# Mutating a nanobody against lumazine synthase

The target was bacterial 6,7-dimethyl-8-ribityllumazine synthase.

Target sequence: MIETFEGDHNAKGLRFGVVVSRFNDFITSNLLTGALEGFKESGVEETDLKILKVPGAFEIPQAAKKLCSTESFDAIVCLGAVIRGDTPHFDYICAETSRGIGQVGLDFNIPVLFGVLTTENLEQAVARSGSGSSNKGREAALAAVEMATMYKKL

Starting nanobody (VHH), numbered sequentially along the chain: QVQLVESGGGVVQPGRSLRLSCAASGSISSISMMGWYRQAPGKQRELVASIDIGSGSLNYADSVKGRFTISRDNSKNTMYLQMNSLKPEDTAVYYCYAITKVPSSYGLNKYEKYWGQGTQVTVSS

This is the structural model for those sequences.
């Protein structure tokens, strides 16, 4: 029998950090709402959540690092919305945001979840920030719960 | 800045039809998406229908597919929601919304969302 560890949906007593960017804030505020709903569904209390707001996606990795450096969290969720415009700037922002978020998780050995929208257009971003299961912020929070609870079993 | 004015709400019996209108004014050339949300008492606002201005793509909530039709008249900057076969569950305040593209200094697209004041639709016998 292969020893197998899976997360669950019960995160009561676990602490989570959220880093959310303001750029395209009507989208990112919807992502945040979805994430908070996912945490509540998993039993996370508001007193066990901490939210950092940053100007844009580029600032997300450094803020996540700062958050991890100052206290213990069971997972971090990063939320943002980067929509392609008319220059290569999109590619640089998305690449560094993705790379940096991944690096923080490796450096601090805790789950850091990528809930940053990187879309070609507005329609895609709106579709991924709606209510219910289509909300990528909610998906990121549920993934954070799954990762954190799995880690607790190791 | 975009201003949105809804009209066409009212009280109707189940099975009947209503047509909502949303007239847009102001910086209308920057509008990238328009649509309708609704909010029933005690519930969160939910998307009803939307149209992407550039592509013409339409999107509908599952609960209204086949009964509601979104359309627009570019010459009058007016969007419509034709609501057929109305049910008591369709009772809500209906809000027109628009999403506009705003200037951004780094070649990323930035958007803002605007709401109308809402119009009441009541479906009851």
């Amino acid at each position: 029998m292969i020893e197998t560890f899976e997360g669950d949906h019960n995160a009561k007593g676990l602490r989570f950090g959220v880093v959310v960017s303001r750029f395209n804030d009507f989208i990112t505020s919807n992502l945040l709402t979805g994430a908070l709903e996912g945490f509540k569904e998993s039993g996370v209390e508001e007193t066990d959540l901490k939210i950092l707001k940053v100007p844009g996606a580029f600032e997300i990795p450094q803020a996540a690092k700062k958050l991890c450096s100052t206290e213990s969290f069971d997972a971090i969720v990063c939320l943002g919305a980067v929509i392609r415009g008319d220059t290569p700037h999109f590619d640089y922002i998305c690449a560094e945001t993705s790379r940096g978020i991944g690096q923080v998780g490796l450096d601090f050995n805790i789950p850091v979840l990528f809930g940053v929208l990187t879309t070609e257009n507005l329609e895609q971003a709106v579709a991924r920030s709606g209510s219910g299961s289509s909300n990528k912020g909610r998906e990121a929070a549920l993934a954070a719960v799954e990762m954190a609870t799995m880690y607790k079993k190791l | 800045q975009v201003q949105l004015v809804e009209s066409g709400g009212g009280v109707v019996q189940p099975g009947r039809s209503l047509r909502l209108s949303c007239a847009a004014s102001g910086s209308i050339s920057s509008i990238s998406m328009m649509g309708w949300y609704r909010q029933a008492p005690g519930k969160q606002r939910e998307l009803v229908a939307s149209i992407d201005i550039g592509s013409g793509s339409l999107n509908y909530a599952d609960s209204v597919k086949g009964r509601f039709t979104i359309s627009r008249d570019n010459s009058k900057n007016t969007m419509y929601l034709q609501m057929n076969s109305l049910k008591p569950e369709d009772t809500a305040v209906y809000y027109c919304y628009a999403i506009t593209k705003v200037p951004s200094s780094y070649g990323l697209n930035k958007y803002e969302k605007y709401w109308g004041q809402g119009t009441q639709v009541t479906v009851s016998s």

All structures and binding outcomes described here were computed predictions, not measurements.

## Trial 1: aspartate 52 to tyrosine

The binder's Asp52, in CDR2, lay close to Glu123 on a target helix, putting like charges side by side. Mutating aspartate 52 to tyrosine appeared inconsequential for predicted binding.

Tyr52 rested against Glu123. The charge repulsion was gone, but this was apparently not enough to help. The starting design remained the parent, the best design so far and the base for the next mutation.

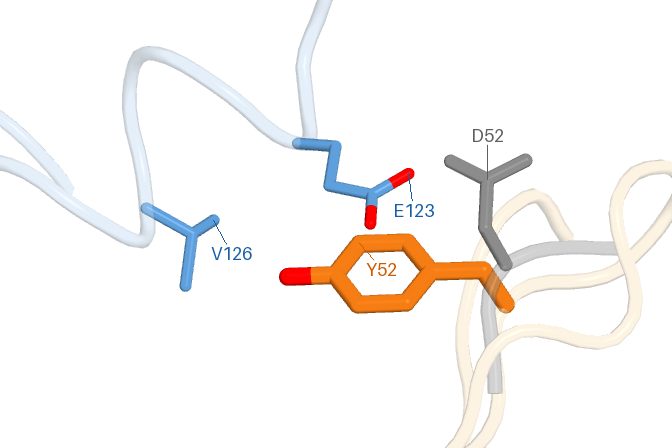
Aspartate 52 to tyrosine near the target's Glu123 and Val126, with the old side chain in gray, the new one in orange and target residues in blue. Only one of the repeated predictions is pictured each time, with dashes for its possible hydrogen bonds; the description keeps to bonds found in a majority of the models.

## Trial 2: serine 57 to threonine

Ser57, also in the binder's CDR2, only grazed the target's Glu123. With serine 57 changed to threonine, the parent's predicted affinity was retained.

Thr57 made fuller contact with Glu123, but an extra methyl group beside a charged side chain probably offered little hydrophobic burial. The mutation was not kept.

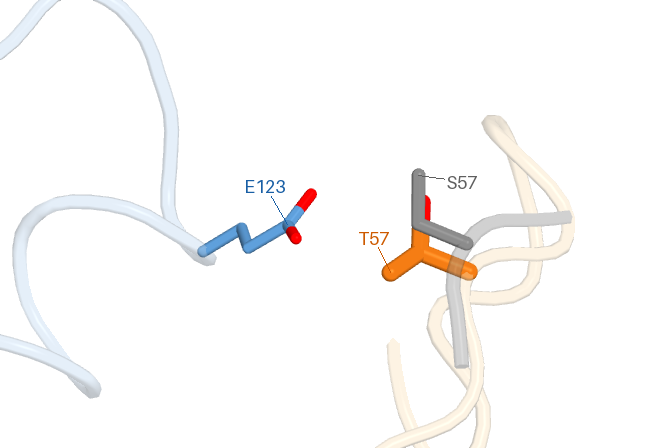
Serine 57 to threonine, shown with the target's Glu123.

## Trial 3: aspartate 52 to phenylalanine

The parent still had Asp52 facing the like charge of the target's Glu123. For the aspartate 52 to phenylalanine variant, predicted affinity rose relative to the parent.

Phe52 lay across Leu122, Glu123 and Val126 of the target helix. Tyrosine had also removed the charge, so the gain probably came from the ring reaching the hydrophobic Leu122 and Val126. Tyrosine's hydroxyl may have disfavored that placement. This variant became the parent.

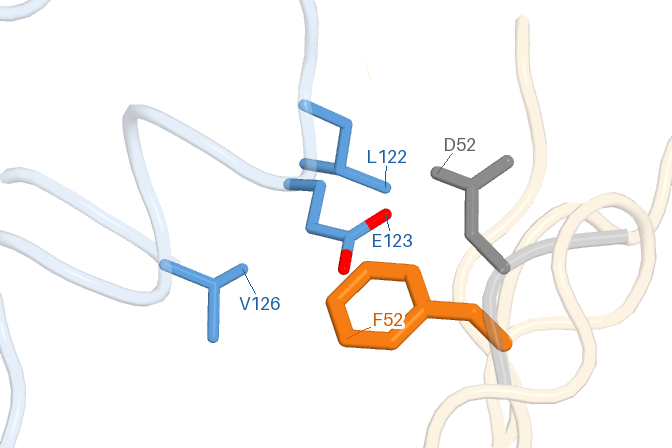
Aspartate 52 to phenylalanine, shown with the target's Leu122, Glu123 and Val126.

## Trial 4: tyrosine 97 to serine and asparagine 109 to glycine

Both positions were in the binder's CDR3. Tyr97 had no consistent contact with the target. Asn109 formed backbone hydrogen bonds with the target's Asn24 and Ile83, leaned on Ile83 and Arg84, and hydrogen-bonded to the Arg84 backbone. Together, tyrosine 97 to serine and asparagine 109 to glycine appeared beneficial to predicted binding.

Ser97 likewise stayed off the target, while Gly109 kept only the backbone bonds to Asn24 and Ile83. Nearby, the binder's Tyr106 traded a backbone hydrogen bond to the target's His89 for one to Thr87, and the binder's Gly107 lost its backbone bond to Gly85. Glycine's flexibility may have let the loop settle more comfortably, but neither mutation was tested alone, so the credit could not be assigned. Both were carried forward.

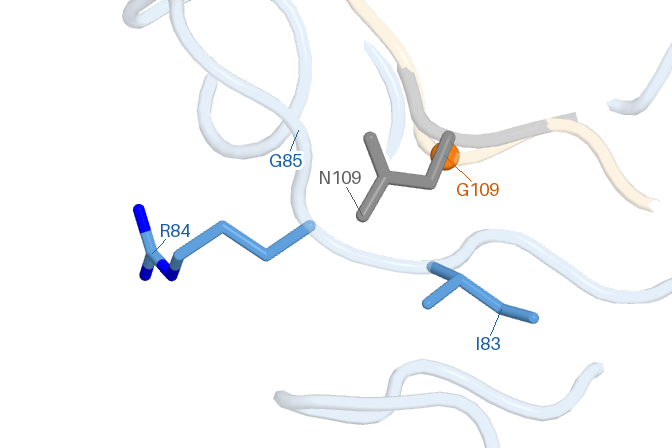
Asparagine 109 to glycine, shown with the target's Ile83, Arg84 and Gly85.

## Trial 5: glycine 107 to asparagine

In the new parent, Gly107 of CDR3 paired backbone to backbone with Asp86 in a target loop. Mutating glycine 107 to asparagine left computed affinity about where it had been.

Asn107 instead hydrogen-bonded to the target's Thr87 and touched His89. The binder's Tyr106 gave up its contacts with those residues, taking over the backbone bond to Asp86 and resting against it. The neighbors had largely swapped partners, which probably explained the even result. Gly107 was retained.

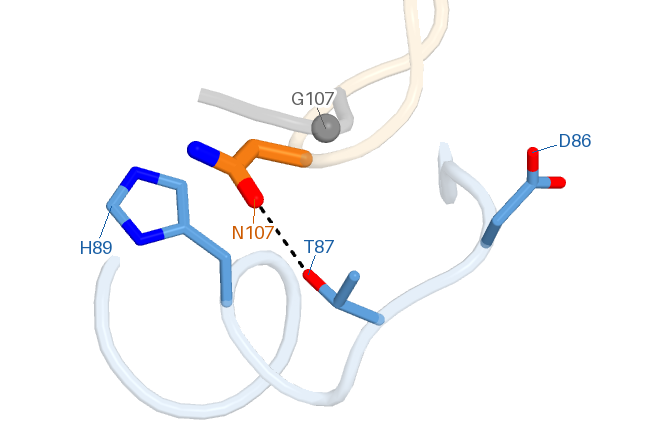
Glycine 107 to asparagine, shown with the target's Asp86, Thr87 and His89.

## Trial 6: glycine 109 to aspartate

The binder's Gly109 held the target's Asn24 and Ile83 through backbone hydrogen bonds alone. For the glycine 109 to aspartate variant, predicted affinity fell below the parent's.

Asp109 kept those bonds and added contact with the target's Ile83, Arg84 and Gly85, but the binder's Tyr106 lost its backbone bond to Thr87. That bond had also been absent with asparagine at 109, suggesting that a side chain here shifted the loop. No salt bridge to Arg84 appeared to compensate. The parent was unchanged.

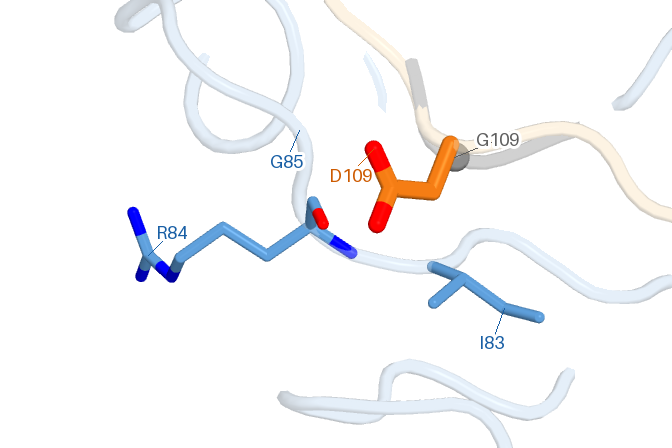
Glycine 109 to aspartate, shown with the target's Ile83, Arg84 and Gly85.

## Trial 7: tyrosine 111 to phenylalanine and lysine 113 to isoleucine

Tyr111, in the binder's CDR3, sat among the target's Phe26, Ile83 and Leu122, with a backbone hydrogen bond to Asn24. The binder's Lys113 lay against Phe26. The combination of tyrosine 111 to phenylalanine and lysine 113 to isoleucine appeared to make little difference to predicted binding.

Both new residues reproduced the old contacts. Unless opposing effects had canceled, neither the hydroxyl at 111 nor the charge at 113 seemed essential, as would suit a hydrophobic patch. Neither mutation was kept.

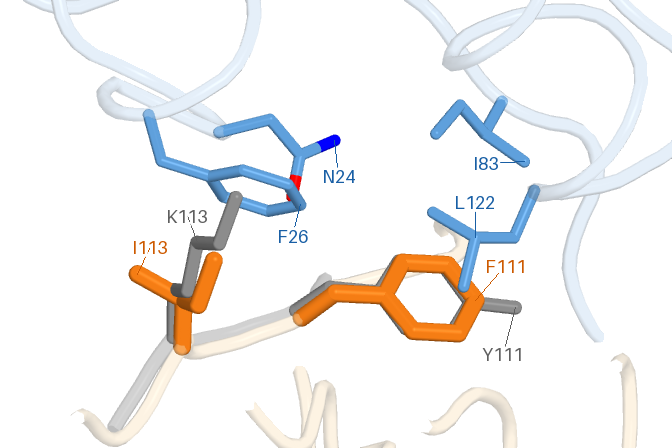
Tyrosine 111 to phenylalanine and lysine 113 to isoleucine, shown with the target's Asn24, Phe26, Ile83 and Leu122.

## Trial 8: isoleucine 99 to valine and lysine 113 to serine

Ile99, in the binder's CDR3, bridged the target's Phe26 and Leu122, and Lys113 also touched Phe26. With isoleucine 99 changed to valine and lysine 113 to serine, modelled affinity diminished versus the parent.

Both shorter residues still met Phe26, but Val99 no longer reached Leu122. Thinner coverage of the hydrophobic patch was a plausible cause, although the loss could have come from either mutation. Both were discarded.

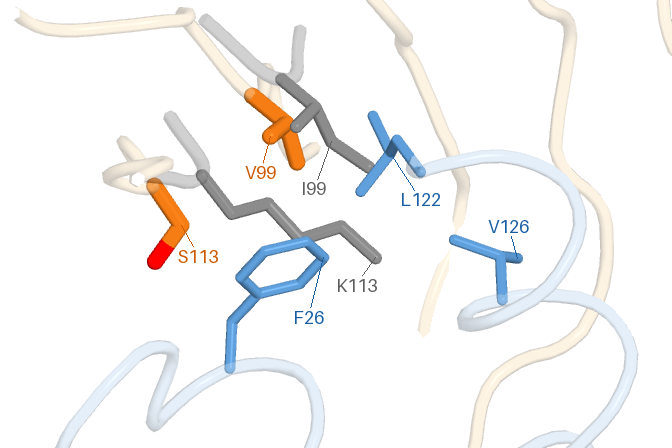
Isoleucine 99 to valine and lysine 113 to serine, shown with the target's Phe26, Leu122 and Val126.

## Trial 9: serine 32 to asparagine

Ser32, in the binder's CDR1, made only glancing contact with the target's Leu122. For the serine 32 to asparagine variant, predicted affinity stayed level with the parent's.

Asn32 was just as peripheral. Exchanging small polar residues at the rim probably buried nothing new, and the parent kept its serine.

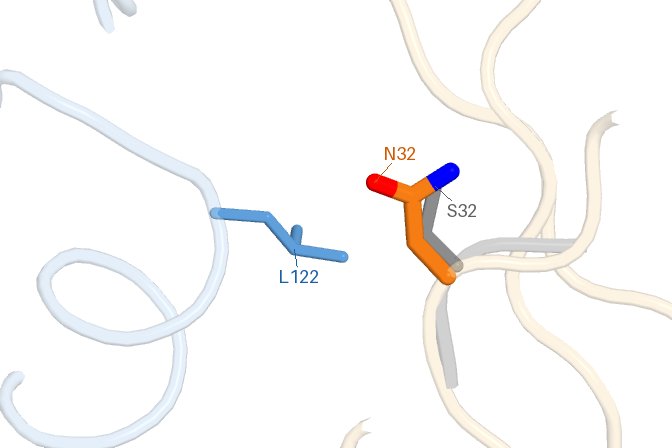
Serine 32 to asparagine, shown with the target's Leu122.

## Trial 10: phenylalanine 52 to leucine

The binder's Phe52 covered Leu122, Glu123 and Val126 on the target helix. Mutating phenylalanine 52 to leucine appeared detrimental to predicted binding.

Leu52 touched only Glu123, and the binder's Ser55 lost its hydrogen bond to that residue. Hydrophobicity alone seemed insufficient: leucine, like tyrosine earlier, missed the nonpolar residues that phenylalanine reached. Phe52 stayed.

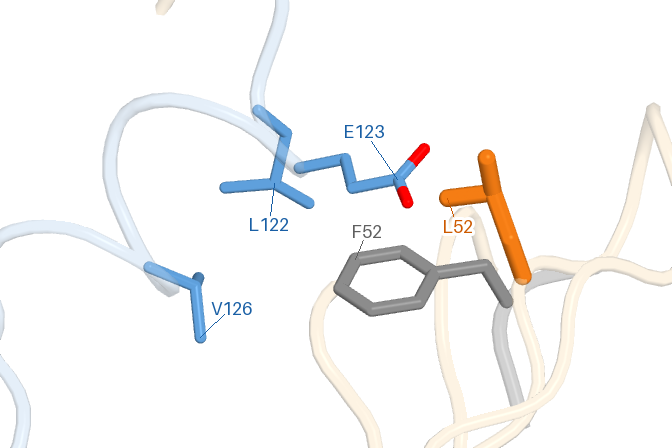
Phenylalanine 52 to leucine, shown with the target's Leu122, Glu123 and Val126.

## Trial 11: tyrosine 111 to isoleucine

The ring of the binder's Tyr111 nestled against the target's Phe26, Ile83 and Leu122, while its backbone bonded to Asn24. Changing tyrosine 111 to isoleucine lowered predicted affinity relative to the parent.

Ile111 kept those partners and also pressed against Asn24, but contacts shifted elsewhere. The binder's Ser32 settled onto Leu122, and its Lys101 met Ile83 and hydrogen-bonded to the Arg84 backbone. Meanwhile, the binder's Met33 lost Val126 and its Leu108 lost Val82. A branched side chain probably filled the site differently from a flat ring, unsettling the surrounding fit. The mutation was dropped.

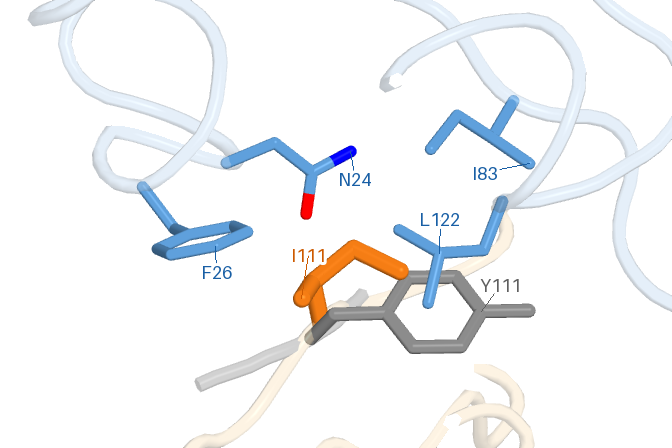
Tyrosine 111 to isoleucine, shown with the target's Asn24, Phe26, Ile83 and Leu122.

## Trial 12: methionine 33 to glutamine

Met33, in the binder's CDR1, rested on the target's Val126. For the methionine 33 to glutamine variant, predicted affinity rose above the parent's.

Gln33 merely brushed Val126, so the contacts did not explain the gain. This variant became the parent.

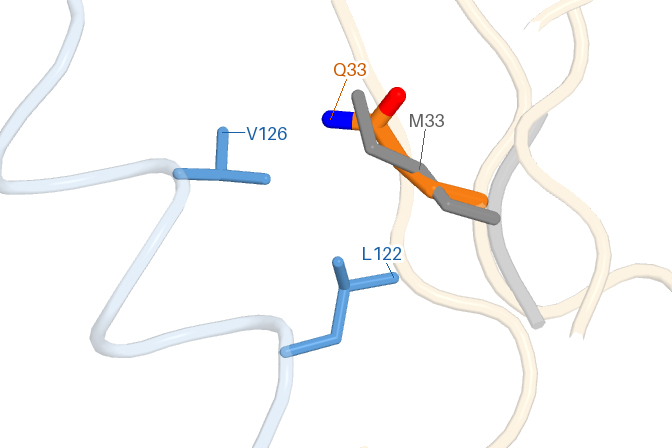
Methionine 33 to glutamine, shown with the target's Leu122 and Val126.

## Trial 13: phenylalanine 52 to histidine and tyrosine 111 to valine

The binder's Phe52 spanned the target's Leu122, Glu123 and Val126, while Tyr111 contacted Phe26, Ile83 and Leu122 and bonded to Asn24. Together, phenylalanine 52 to histidine and tyrosine 111 to valine appeared strongly detrimental to predicted binding.

His52 touched only Glu123. Val111 kept the Asn24 bond and lay against Asn24, Ile83 and Leu122, but lost Phe26. The binder's Lys101 again reached Ile83 and the Arg84 backbone, and its Pro103 met Asp86. These additions apparently could not offset reduced hydrophobic contact at both mutated sites, though each mutation's share was unknown. Neither was kept.

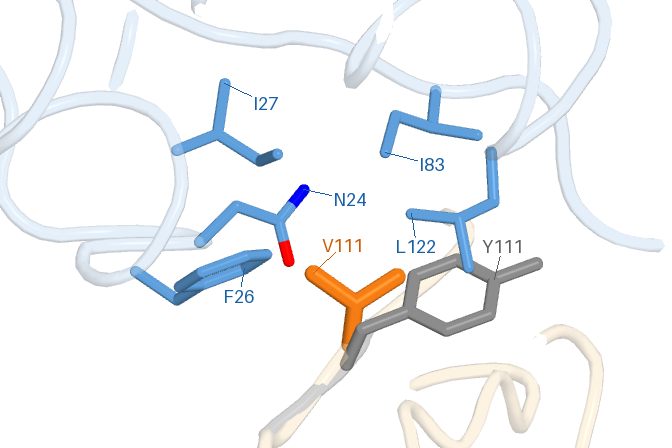
Tyrosine 111 to valine, shown with the target's Asn24, Phe26, Ile27, Ile83 and Leu122.

## Trial 14: leucine 108 to proline and tyrosine 111 to arginine

Leu108, in the binder's CDR3, was tucked among the target's Phe23, Val82, His89 and Phe90. Tyr111 occupied the patch formed by Phe26, Ile83 and Leu122. With leucine 108 changed to proline and tyrosine 111 to arginine, computed affinity dropped far below the parent's.

The variant could not be placed reliably on the target, so no new contacts could be read. Proline may have distorted the loop and underfilled the leucine's pocket, while arginine would have brought charge to a nonpolar surface. Either could have been responsible, and both were discarded.

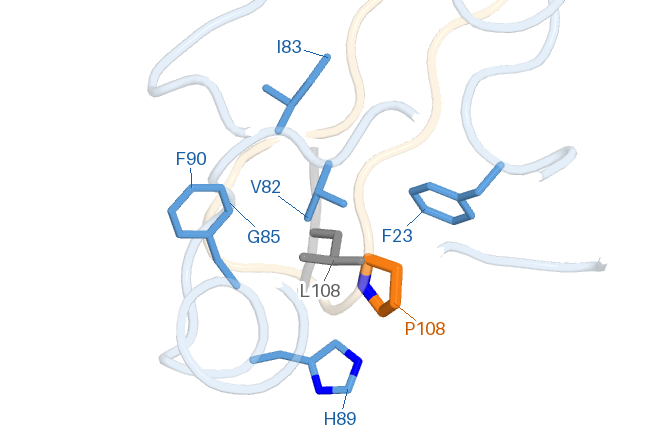
Leucine 108 to proline, with the variant laid onto the parent's pose beside the target's Phe23, Val82, Ile83, His89 and Phe90.

## Trial 15: tyrosine 111 to aspartate

The parent's Tyr111 still joined a backbone bond to the target's Asn24 with contacts to Phe26, Ile83 and Leu122. For the tyrosine 111 to aspartate variant, predicted affinity fell sharply.

The modelled binding mode was again too uncertain to interpret, this time after a single mutation. A short, charged side chain would probably have left the hydrophobic patch uncovered and been costly to strip of water. The parent was retained.

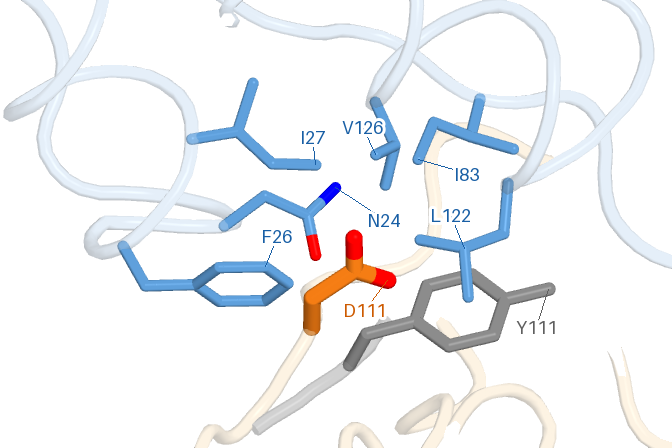
Tyrosine 111 to aspartate, with the variant laid onto the parent's pose beside the target's Asn24, Phe26, Ile83 and Leu122.

## The final design

The best design came from trial 12 and carried methionine 33 to glutamine, aspartate 52 to phenylalanine, tyrosine 97 to serine and asparagine 109 to glycine. It was predicted to bind far better than the starting nanobody, with a confidently modelled interface.

Final sequence: QVQLVESGGGVVQPGRSLRLSCAASGSISSISQMGWYRQAPGKQRELVASIFIGSGSLNYADSVKGRFTISRDNSKNTMYLQMNSLKPEDTAVYYCSAITKVPSSYGLGKYEKYWGQGTQVTVSS

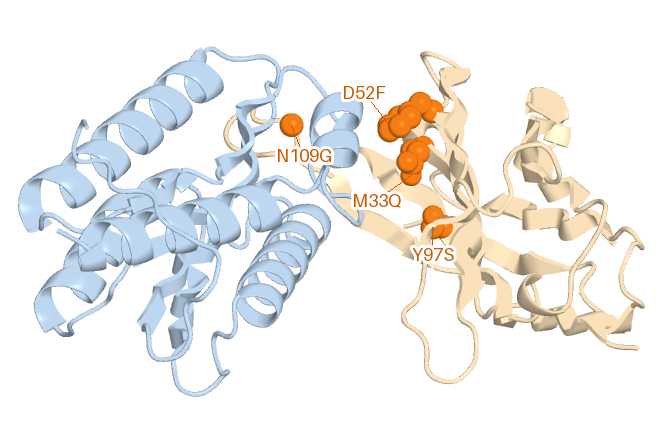
The final complex, with the target in pale blue, the binder in pale orange and side chains that differ from the start as orange spheres.

## What the predictions favored

The predictions favored a CDR3 that combined hydrophobic anchors with backbone hydrogen bonds. Binder position 111 suited an aromatic ring against the target's Phe26, Ile83 and Leu122, supported by Ile99 and Lys113. The binder's Leu108 filled the site formed by Phe23, Val82, His89 and Phe90, with Lys110 also on Phe23, although neither was mutated alone. Glycine was preferred at 109, in a loop whose backbone bonded to the target's Asn24, Ile83, Asp86 and Thr87.

In CDR2, phenylalanine was favored at 52, where it reached the target's Leu122 and Val126 while the binder's Ser55 and Ser57 hydrogen-bonded to Glu123. In CDR1, glutamine was preferred to methionine at 33, for reasons that remained unclear.

The predictions argued against charged or small branched residues at binder position 111, aspartate at 109, side chains at 52 that reached only Glu123, and shortening 99 and 113 together. Extra contacts did not by themselves improve predicted binding; what seemed to matter was covering the target's hydrophobic patches while preserving the fit of the CDR3 backbone.